Student: A phenylalanine sits in a loop beside acidic residues at this site on a bacterial HicB family antitoxin, from a type II toxin-antitoxin system. The binder is a nanobody, and each chain is numbered sequentially, without an antibody scheme.

The target sequence is MIKIEIYHDGEFYCARCIDDLDIFSQGKTLDEVVKNIKEAIILYFEDEPSDLAGFDRNPSIFSMMDLGEVHV

The starting nanobody is DVQLVESGGGLVQPGGSLRLSCAASGRTVSRDIMGWFRQAPGKAREFVVAIRLNGNTLDAVSLEGRFTISRDNAKNTVYLQINSLRPEDTAVYYCASFEHRYSVNPRDLDTVDYWGQGTLVTVSS

Here is the predicted structure of the unmutated complex.
Amino acid sequence: MIKIEIYHDGEFYCARCIDDLDIFSQGKTLDEVVKNIKEAIILYFEDEPSDLAGFDRNPSIFSMMDLGEVHV
Amino acid sequence: DVQLVESGGGLVQPGGSLRLSCAASGRTVSRDIMGWFRQAPGKAREFVVAIRLNGNTLDAVSLEGRFTISRDNAKNTVYLQINSLRPEDTAVYYCASFEHRYSVNPRDLDTVDYWGQGTLVTVSS
Repeated sequence: MIKIEIYHDGEFYCARCIDDLDIFSQGKTLDEVVKNIKEAIILYFEDEPSDLAGFDRNPSIFSMMDLGEVHV
Repeated sequence: DVQLVESGGGLVQPGGSLRLSCAASGRTVSRDIMGWFRQAPGKAREFVVAIRLNGNTLDAVSLEGRFTISRDNAKNTVYLQINSLRPEDTAVYYCASFEHRYSVNPRDLDTVDYWGQGTLVTVSS
């Protein structure tokens, strides 16, 4: 399982890998950032194929989203 | 041995349109994240727009969608279409290439691996 944090930085949705993998992407919408982080994961394992050995075949992605503040 | 060569800058009137080109050598535009930045006189270089390998684009929200990136893989070239030009768009425009394709933040200049020399766009009132 690959763990991704999704948050909005005030301009874009951002996605970063929480694990020890240097993977980051952005998008204008949630749909776009999901597409872009999946692309970045694929590209990472193309360049670092030995790191894939630490995961199940066809690893799943789990994400958490920071919803920001609520004013009370 | 990597070169990004911008062209197409010039003097335009407000409300006009301009298309900039960036011819790449030593890199393949379809295999990199490619982008455009700009630097107005006396100001910091700022992000304009980027295109990912999957074709998705990211553009600075403050520019209100007036800037569109595209690429022509056969010519190994990226383009910047600028519409509804305003005097504040006056700047040197830079092509950029990001070879670290899985951990790129286009708003962070330190993630740019290669810069072009720039092409000047002047919008006169």

How are substitutions judged?

Tutor: Each trial is compared with the reference, the best design so far. All structures and outcomes here are computed, and none is measured.

Student: Does R101W, in the nanobody's CDR3, gain or lose affinity?

Tutor: It loses predicted affinity. Arg101 rests against the target's Leu43 and forms a salt bridge with Asp47. Tryptophan cannot supply that charge, but the variant has no reliable modelled arrangement, so the cause is uncertain.

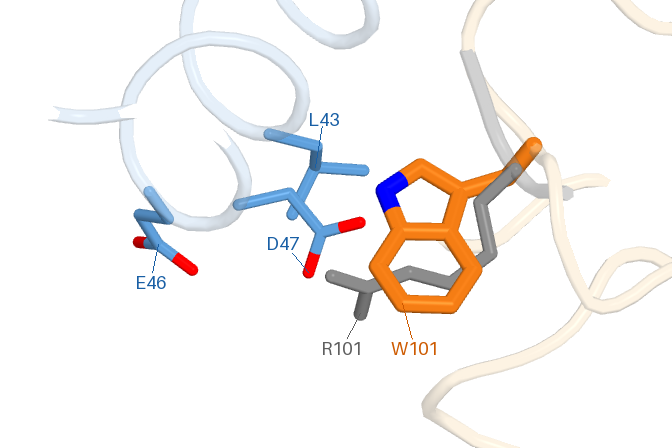
R101W near target Leu43, Glu46 and Asp47, with the old side chain gray, the new one orange and target residues blue. These views use one predicted model apiece and draw its polar contacts as dashes; a bond that most other predictions lack is treated as absent in the text.

Student: If we make L58V in CDR2, do we lose affinity?

Tutor: Yes, predicted affinity falls. Leu58 lies against the target's Phe12, Gln26 and Gly27. The shorter valine may not reach them, though its complex is too uncertain to tell.

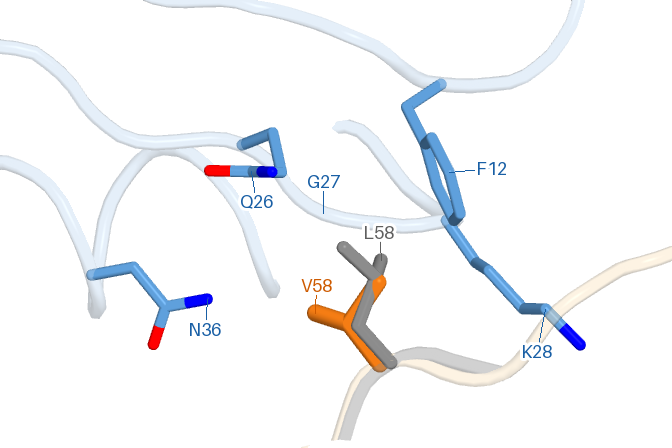
L58V with target Phe12, Gln26 and Gly27.

Student: Is N105D, in CDR3, going to bind worse?

Tutor: No, it is predicted to bind better and becomes the reference. Asp105 keeps the contact with target Phe24 but gives up the asparagine's hydrogen bond to Gln26. The backbone of the nanobody's Val104 bonds to Gln26 instead, an exchange that may explain the gain.

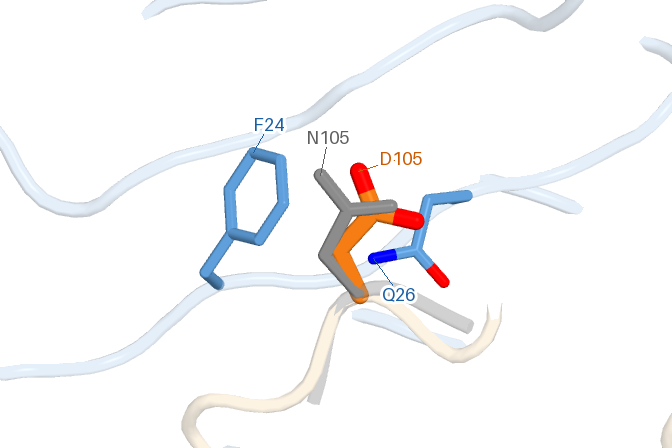
N105D with target Phe24 and Gln26.

Student: Does L53K in CDR2 raise or lower affinity?

Tutor: It lowers computed affinity. Leu53 sits against target Leu43, whereas lysine only grazes Leu43 and Glu39. Despite new hydrogen bonds nearby, the nanobody's Arg52 loses its salt bridge to Glu39, and its Arg31 loses that to Glu46.

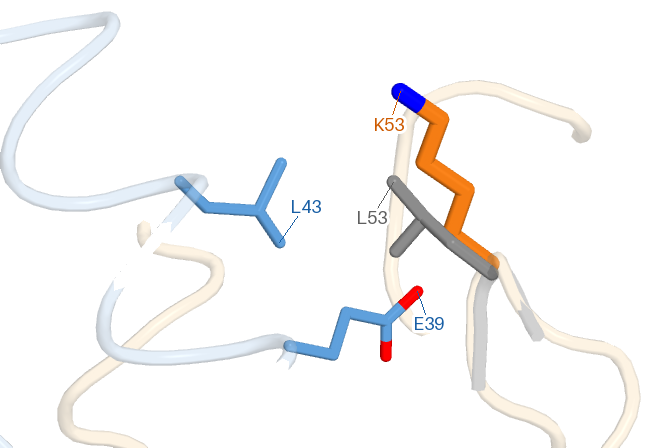
L53K with target Glu39 and Leu43.

Student: Does R107T in CDR3 cost affinity?

Tutor: Yes, predicted affinity falls sharply. Arg107 pairs with the target's Asp9 and Glu11 while touching Phe12. Threonine retains only the Phe12 contact, suggesting that this acidic loop needs a long, positive partner. Val104 also loses its backbone bond.

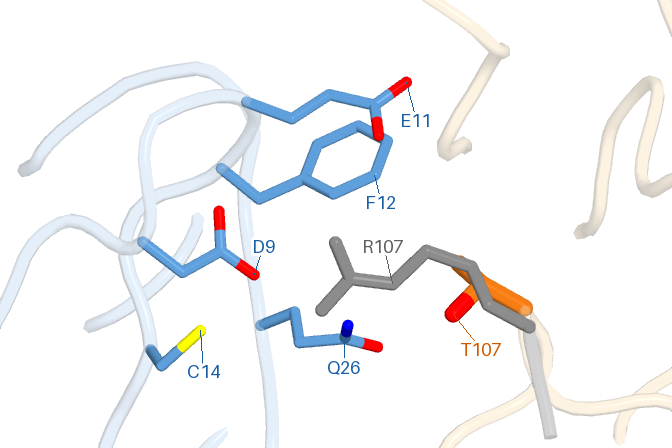
R107T with target Asp9, Glu11 and Phe12.

Student: Will D59K in CDR2 bind worse?

Tutor: Yes, far worse in the prediction. Asp59 forms a salt bridge with target Lys28. Reversing its charge plausibly turns attraction into repulsion, but no dependable structure shows this.

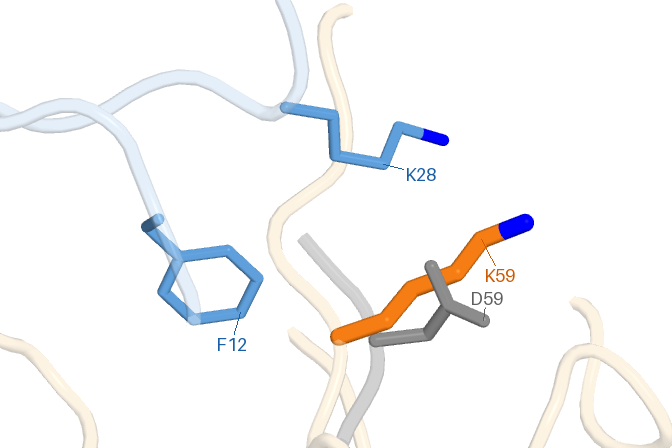
D59K laid onto the earlier design's pose, with target Phe12 and Lys28.

Student: Does L58Y gain or lose affinity?

Tutor: It is expected to lose it. Tyrosine still touches target Phe12 and Gln26, reaches Lys28 and adds a hydrogen bond to Gln26, but it leaves Gly27. Leucine's close fit against that strand may matter more than the extra bond.

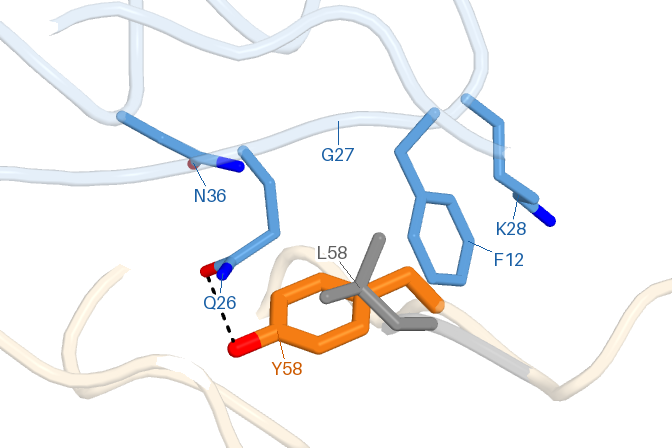
L58Y with target Phe12, Gln26, Gly27 and Lys28.

Student: If we make L58Q, do we lose affinity?

Tutor: Yes, a great deal of predicted affinity. Glutamine touches target Phe12 and hydrogen-bonds to Gln26, but no longer lies snugly along Gln26 and Gly27. The nanobody's Arg52 salt bridge and Val104 backbone bond go too. A polar group seems a poor replacement for leucine's hydrocarbon.

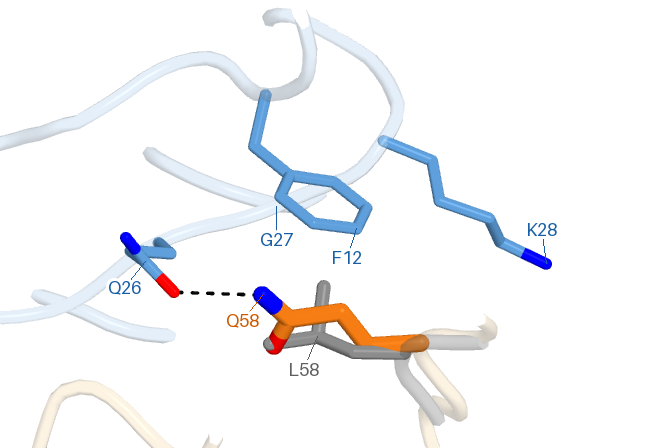
L58Q with target Phe12, Gln26 and Gly27.

Student: Is N54F in CDR2 going to bind worse?

Tutor: Yes, it is modelled as worse. Asn54 touches Lys35 and Glu39 on the target's helix, hydrogen-bonds to Asn36 and makes a backbone bond with Glu39. Phenylalanine merely leans on Glu39, and Arg52 loses its salt bridge there. This spot probably suits a small amide.

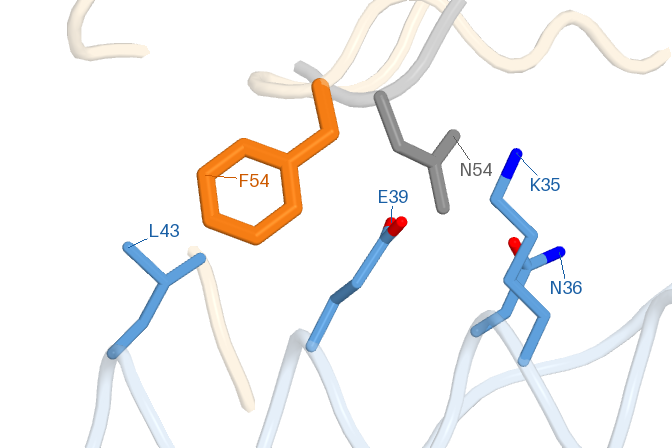
N54F with target Lys35, Asn36 and Glu39.

Student: Does V104I in CDR3 gain or lose affinity?

Tutor: Neither; predicted affinity is about the same, and the reference stays. Either residue bonds to target Gln26 through its backbone, so the extra carbon apparently has little to do.

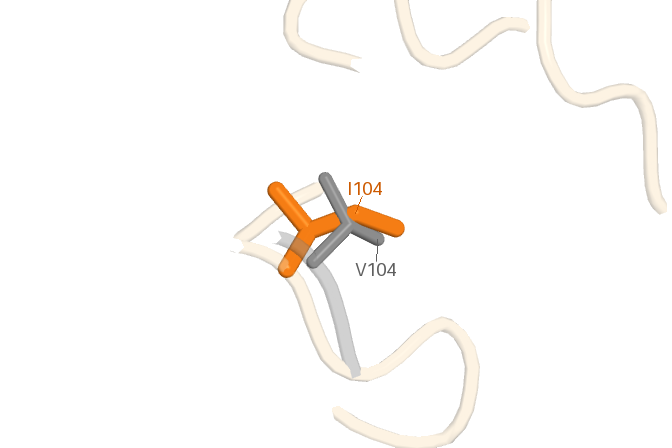
V104I, with no target residue close enough to be drawn.

Student: With N56D in CDR2, do we lose affinity?

Tutor: Yes, computed affinity drops. Aspartate keeps the hydrogen bond to target Asn36 and gains a salt bridge with Lys35, but it also sits near the negative Glu32. That repulsion may outweigh the new attraction.

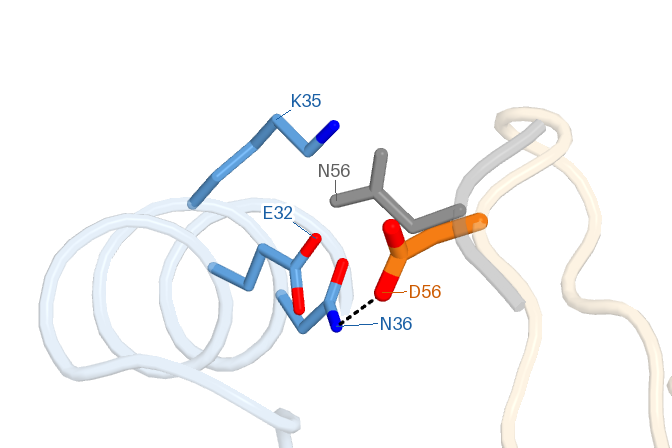
N56D with target Glu32, Lys35 and Asn36.

Student: Will L58D bind worse?

Tutor: Yes, it is predicted to be much worse. Of leucine's target partners, aspartate keeps only Phe12. As with glutamine, the Arg52 salt bridge and Val104 backbone bond vanish, again suggesting that polarity is unwelcome here.

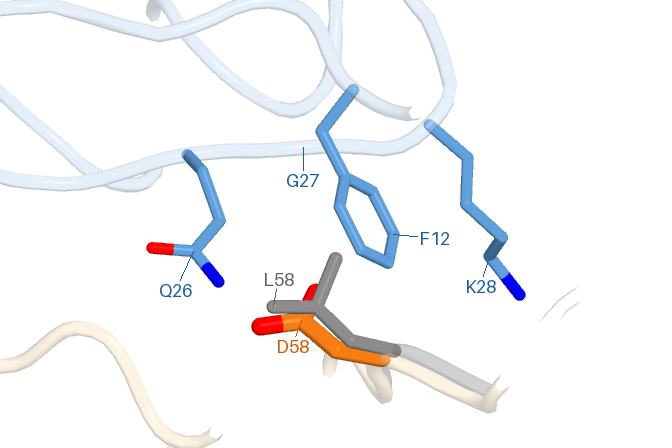
L58D with target Phe12, Gln26 and Gly27.

Student: Do N54Y and D59Y together gain or lose affinity?

Tutor: They lose a lot of predicted affinity. Tyr54 touches target Glu39 without the asparagine's hydrogen bonds, and Tyr59 trades the Lys28 salt bridge for a glancing contact with Phe12. The nanobody's framework Val61 also loses its backbone bond to Glu11. The blame cannot be divided between the substitutions.

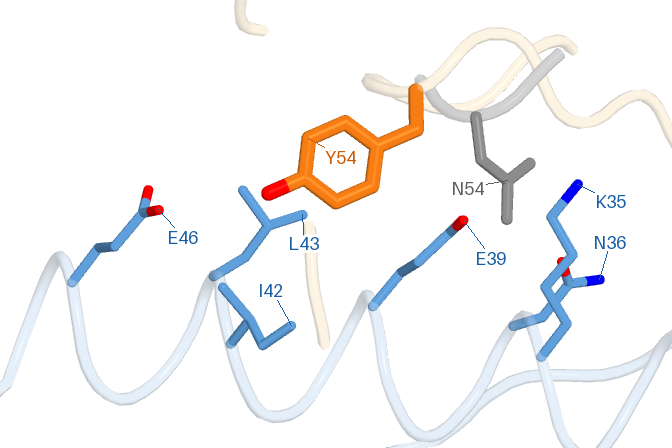
N54Y with target Lys35, Asn36 and Glu39.

Student: If we make L53G, does affinity fall?

Tutor: Yes, in the prediction. With no side chain, glycine abandons target Leu43 and scarcely meets Glu39. Arg52 again loses its salt bridge to Glu39, so leucine may help hold its neighbour in place.

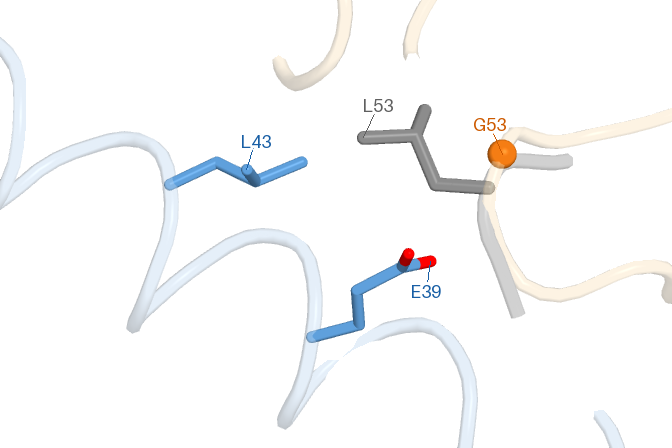
L53G with target Glu39 and Leu43.

Student: Is R52Q in CDR2 going to bind worse?

Tutor: Yes, it is computed to be worse. Arg52 hydrogen-bonds to target Ser25, lies against Asn36 and pairs with Glu39. Glutamine bonds to Gln26 and Asn36 instead, while the nanobody's salt bridges to Glu46 disappear. The new bonds apparently cannot replace what the larger side chain provides.

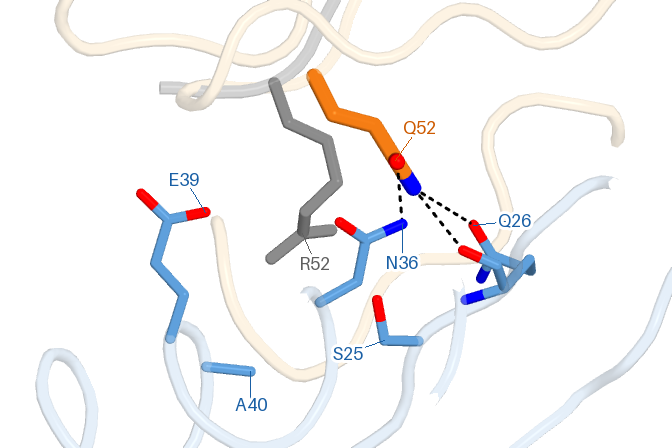
R52Q with target Ser25, Gln26, Asn36 and Glu39.

Student: Does L53Q gain or lose affinity?

Tutor: It loses modelled affinity. Glutamine only brushes target Glu39 and Leu43. Like lysine and glycine, it gives up leucine's hydrophobic contact and disrupts the pairing of Arg52 with Glu39, and either change could be responsible.

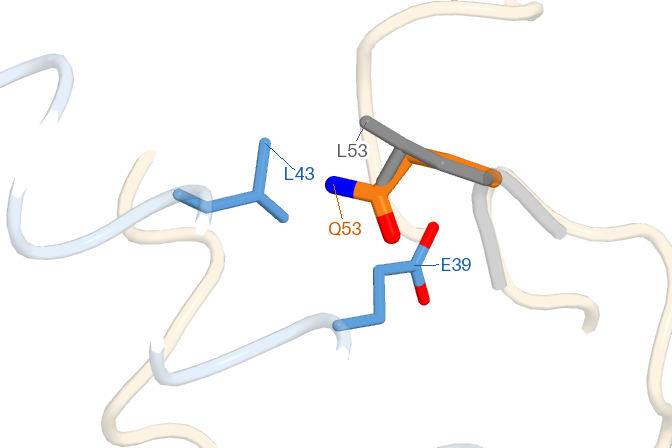
L53Q with target Glu39 and Leu43.

Student: If we make R52W and R101P together, do we lose affinity?

Tutor: No, we gain predicted affinity, and this becomes the reference. Trp52 preserves the hydrogen bond to target Ser25 and the contact with Asn36, and Pro101 still rests on Leu43. The nanobody's Asn56 settles against Glu32 and Asn36, bonding to the Glu32 backbone.

Yet the arginines' salt bridges to Glu39, Glu46 and Asp47 are gone, as are the Asp59 bridge to Lys28 and the Val61 bond to Glu11. Better shape matching or a stiffer CDR3 might compensate, but the contacts do not settle it, and neither substitution can take the credit alone.

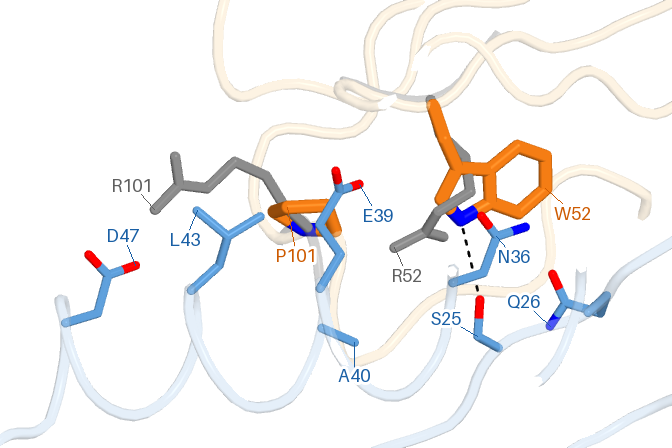
R52W and R101P with target Ser25, Asn36, Glu39, Leu43 and Asp47.

Student: Is L58F going to bind worse?

Tutor: Yes, far worse by prediction. Leu58 now nestles against target Phe12, Gly27 and Lys28. A rigid ring may fit poorly there, although the variant yields no trustworthy complex to inspect.

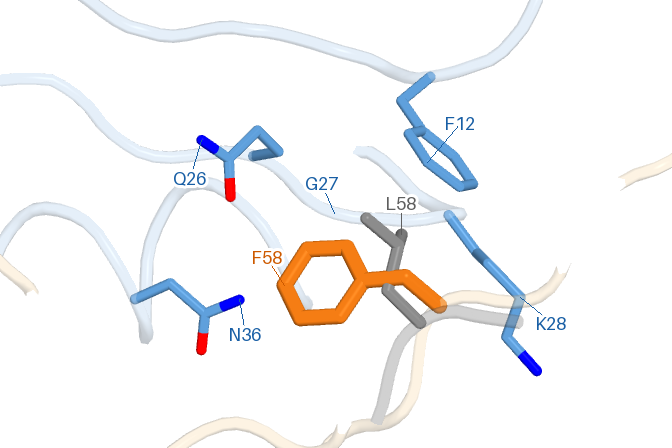
L58F with target Phe12, Gly27 and Lys28.

Student: Does L53K gain or lose affinity on this reference?

Tutor: It gains predicted affinity and is carried forward. Lysine keeps leucine's contact and backbone bond with target Glu39. It lets go of Leu43, but the nanobody's Arg31, in CDR1, now lies against Leu43 and bonds to its backbone.

Earlier, this substitution broke the Arg52 salt bridge; with Trp52 there is none to break, which may explain the reversal. Positive charge may also suit this acidic helix, though Lys53 forms no salt bridge itself.

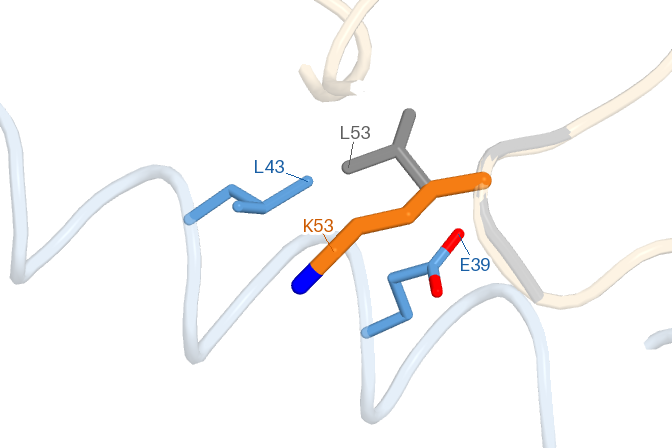
L53K with target Glu39 and Leu43.

Student: Which design is best overall?

Tutor: The one carrying N105D, R52W, R101P and L53K. It is predicted to bind far better than the start, and its modelled interface is confident.

Its sequence is DVQLVESGGGLVQPGGSLRLSCAASGRTVSRDIMGWFRQAPGKAREFVVAIWKNGNTLDAVSLEGRFTISRDNAKNTVYLQINSLRPEDTAVYYCASFEHPYSVDPRDLDTVDYWGQGTLVTVSS

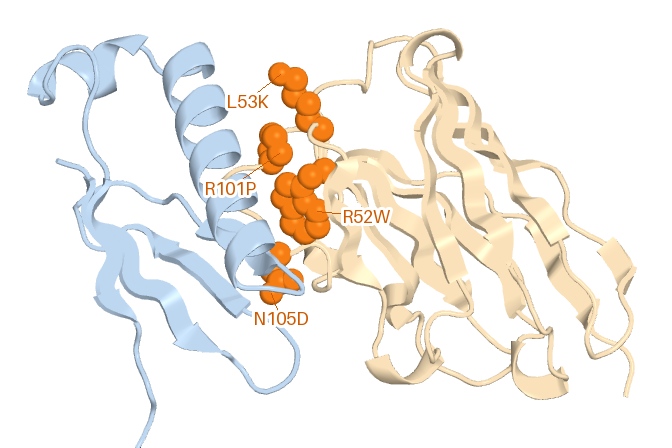
The final complex, with the target pale blue, the nanobody pale orange and side chains that differ from the start as orange spheres.

Student: So what does this target want from a binder?

Tutor: Around the target's Phe12, the predictions favor a long positive side chain, Arg107, to reach Asp9 and Glu11, and a medium-sized hydrophobic one, Leu58, against Phe12 and Gly27. Along the target's strands, they favor backbone bonds from Tyr102 to Phe24 and from position 104 to Gln26, with aspartate at 105. Valine and isoleucine do about equally well at 104. Tyr102 also lies against Ala40, Leu43, Tyr44 and Asp47, though no trial varies it.

Along the target's helix, they favor neutral asparagines at 54 and 56 to bond with Asn36, and the combination of Trp52 and Pro101. With that pair present, lysine is preferred at 53, while Arg31 covers Leu43 and pairs with Glu46 and Asp47.

They disfavor shorter, polar or aromatic replacements for Leu58, a ring at 54, negative charge at 56, lysine at 59, glutamine at 52, tryptophan at 101 and threonine at 107. As long as Arg52 is present, they favor keeping leucine beside it at 53.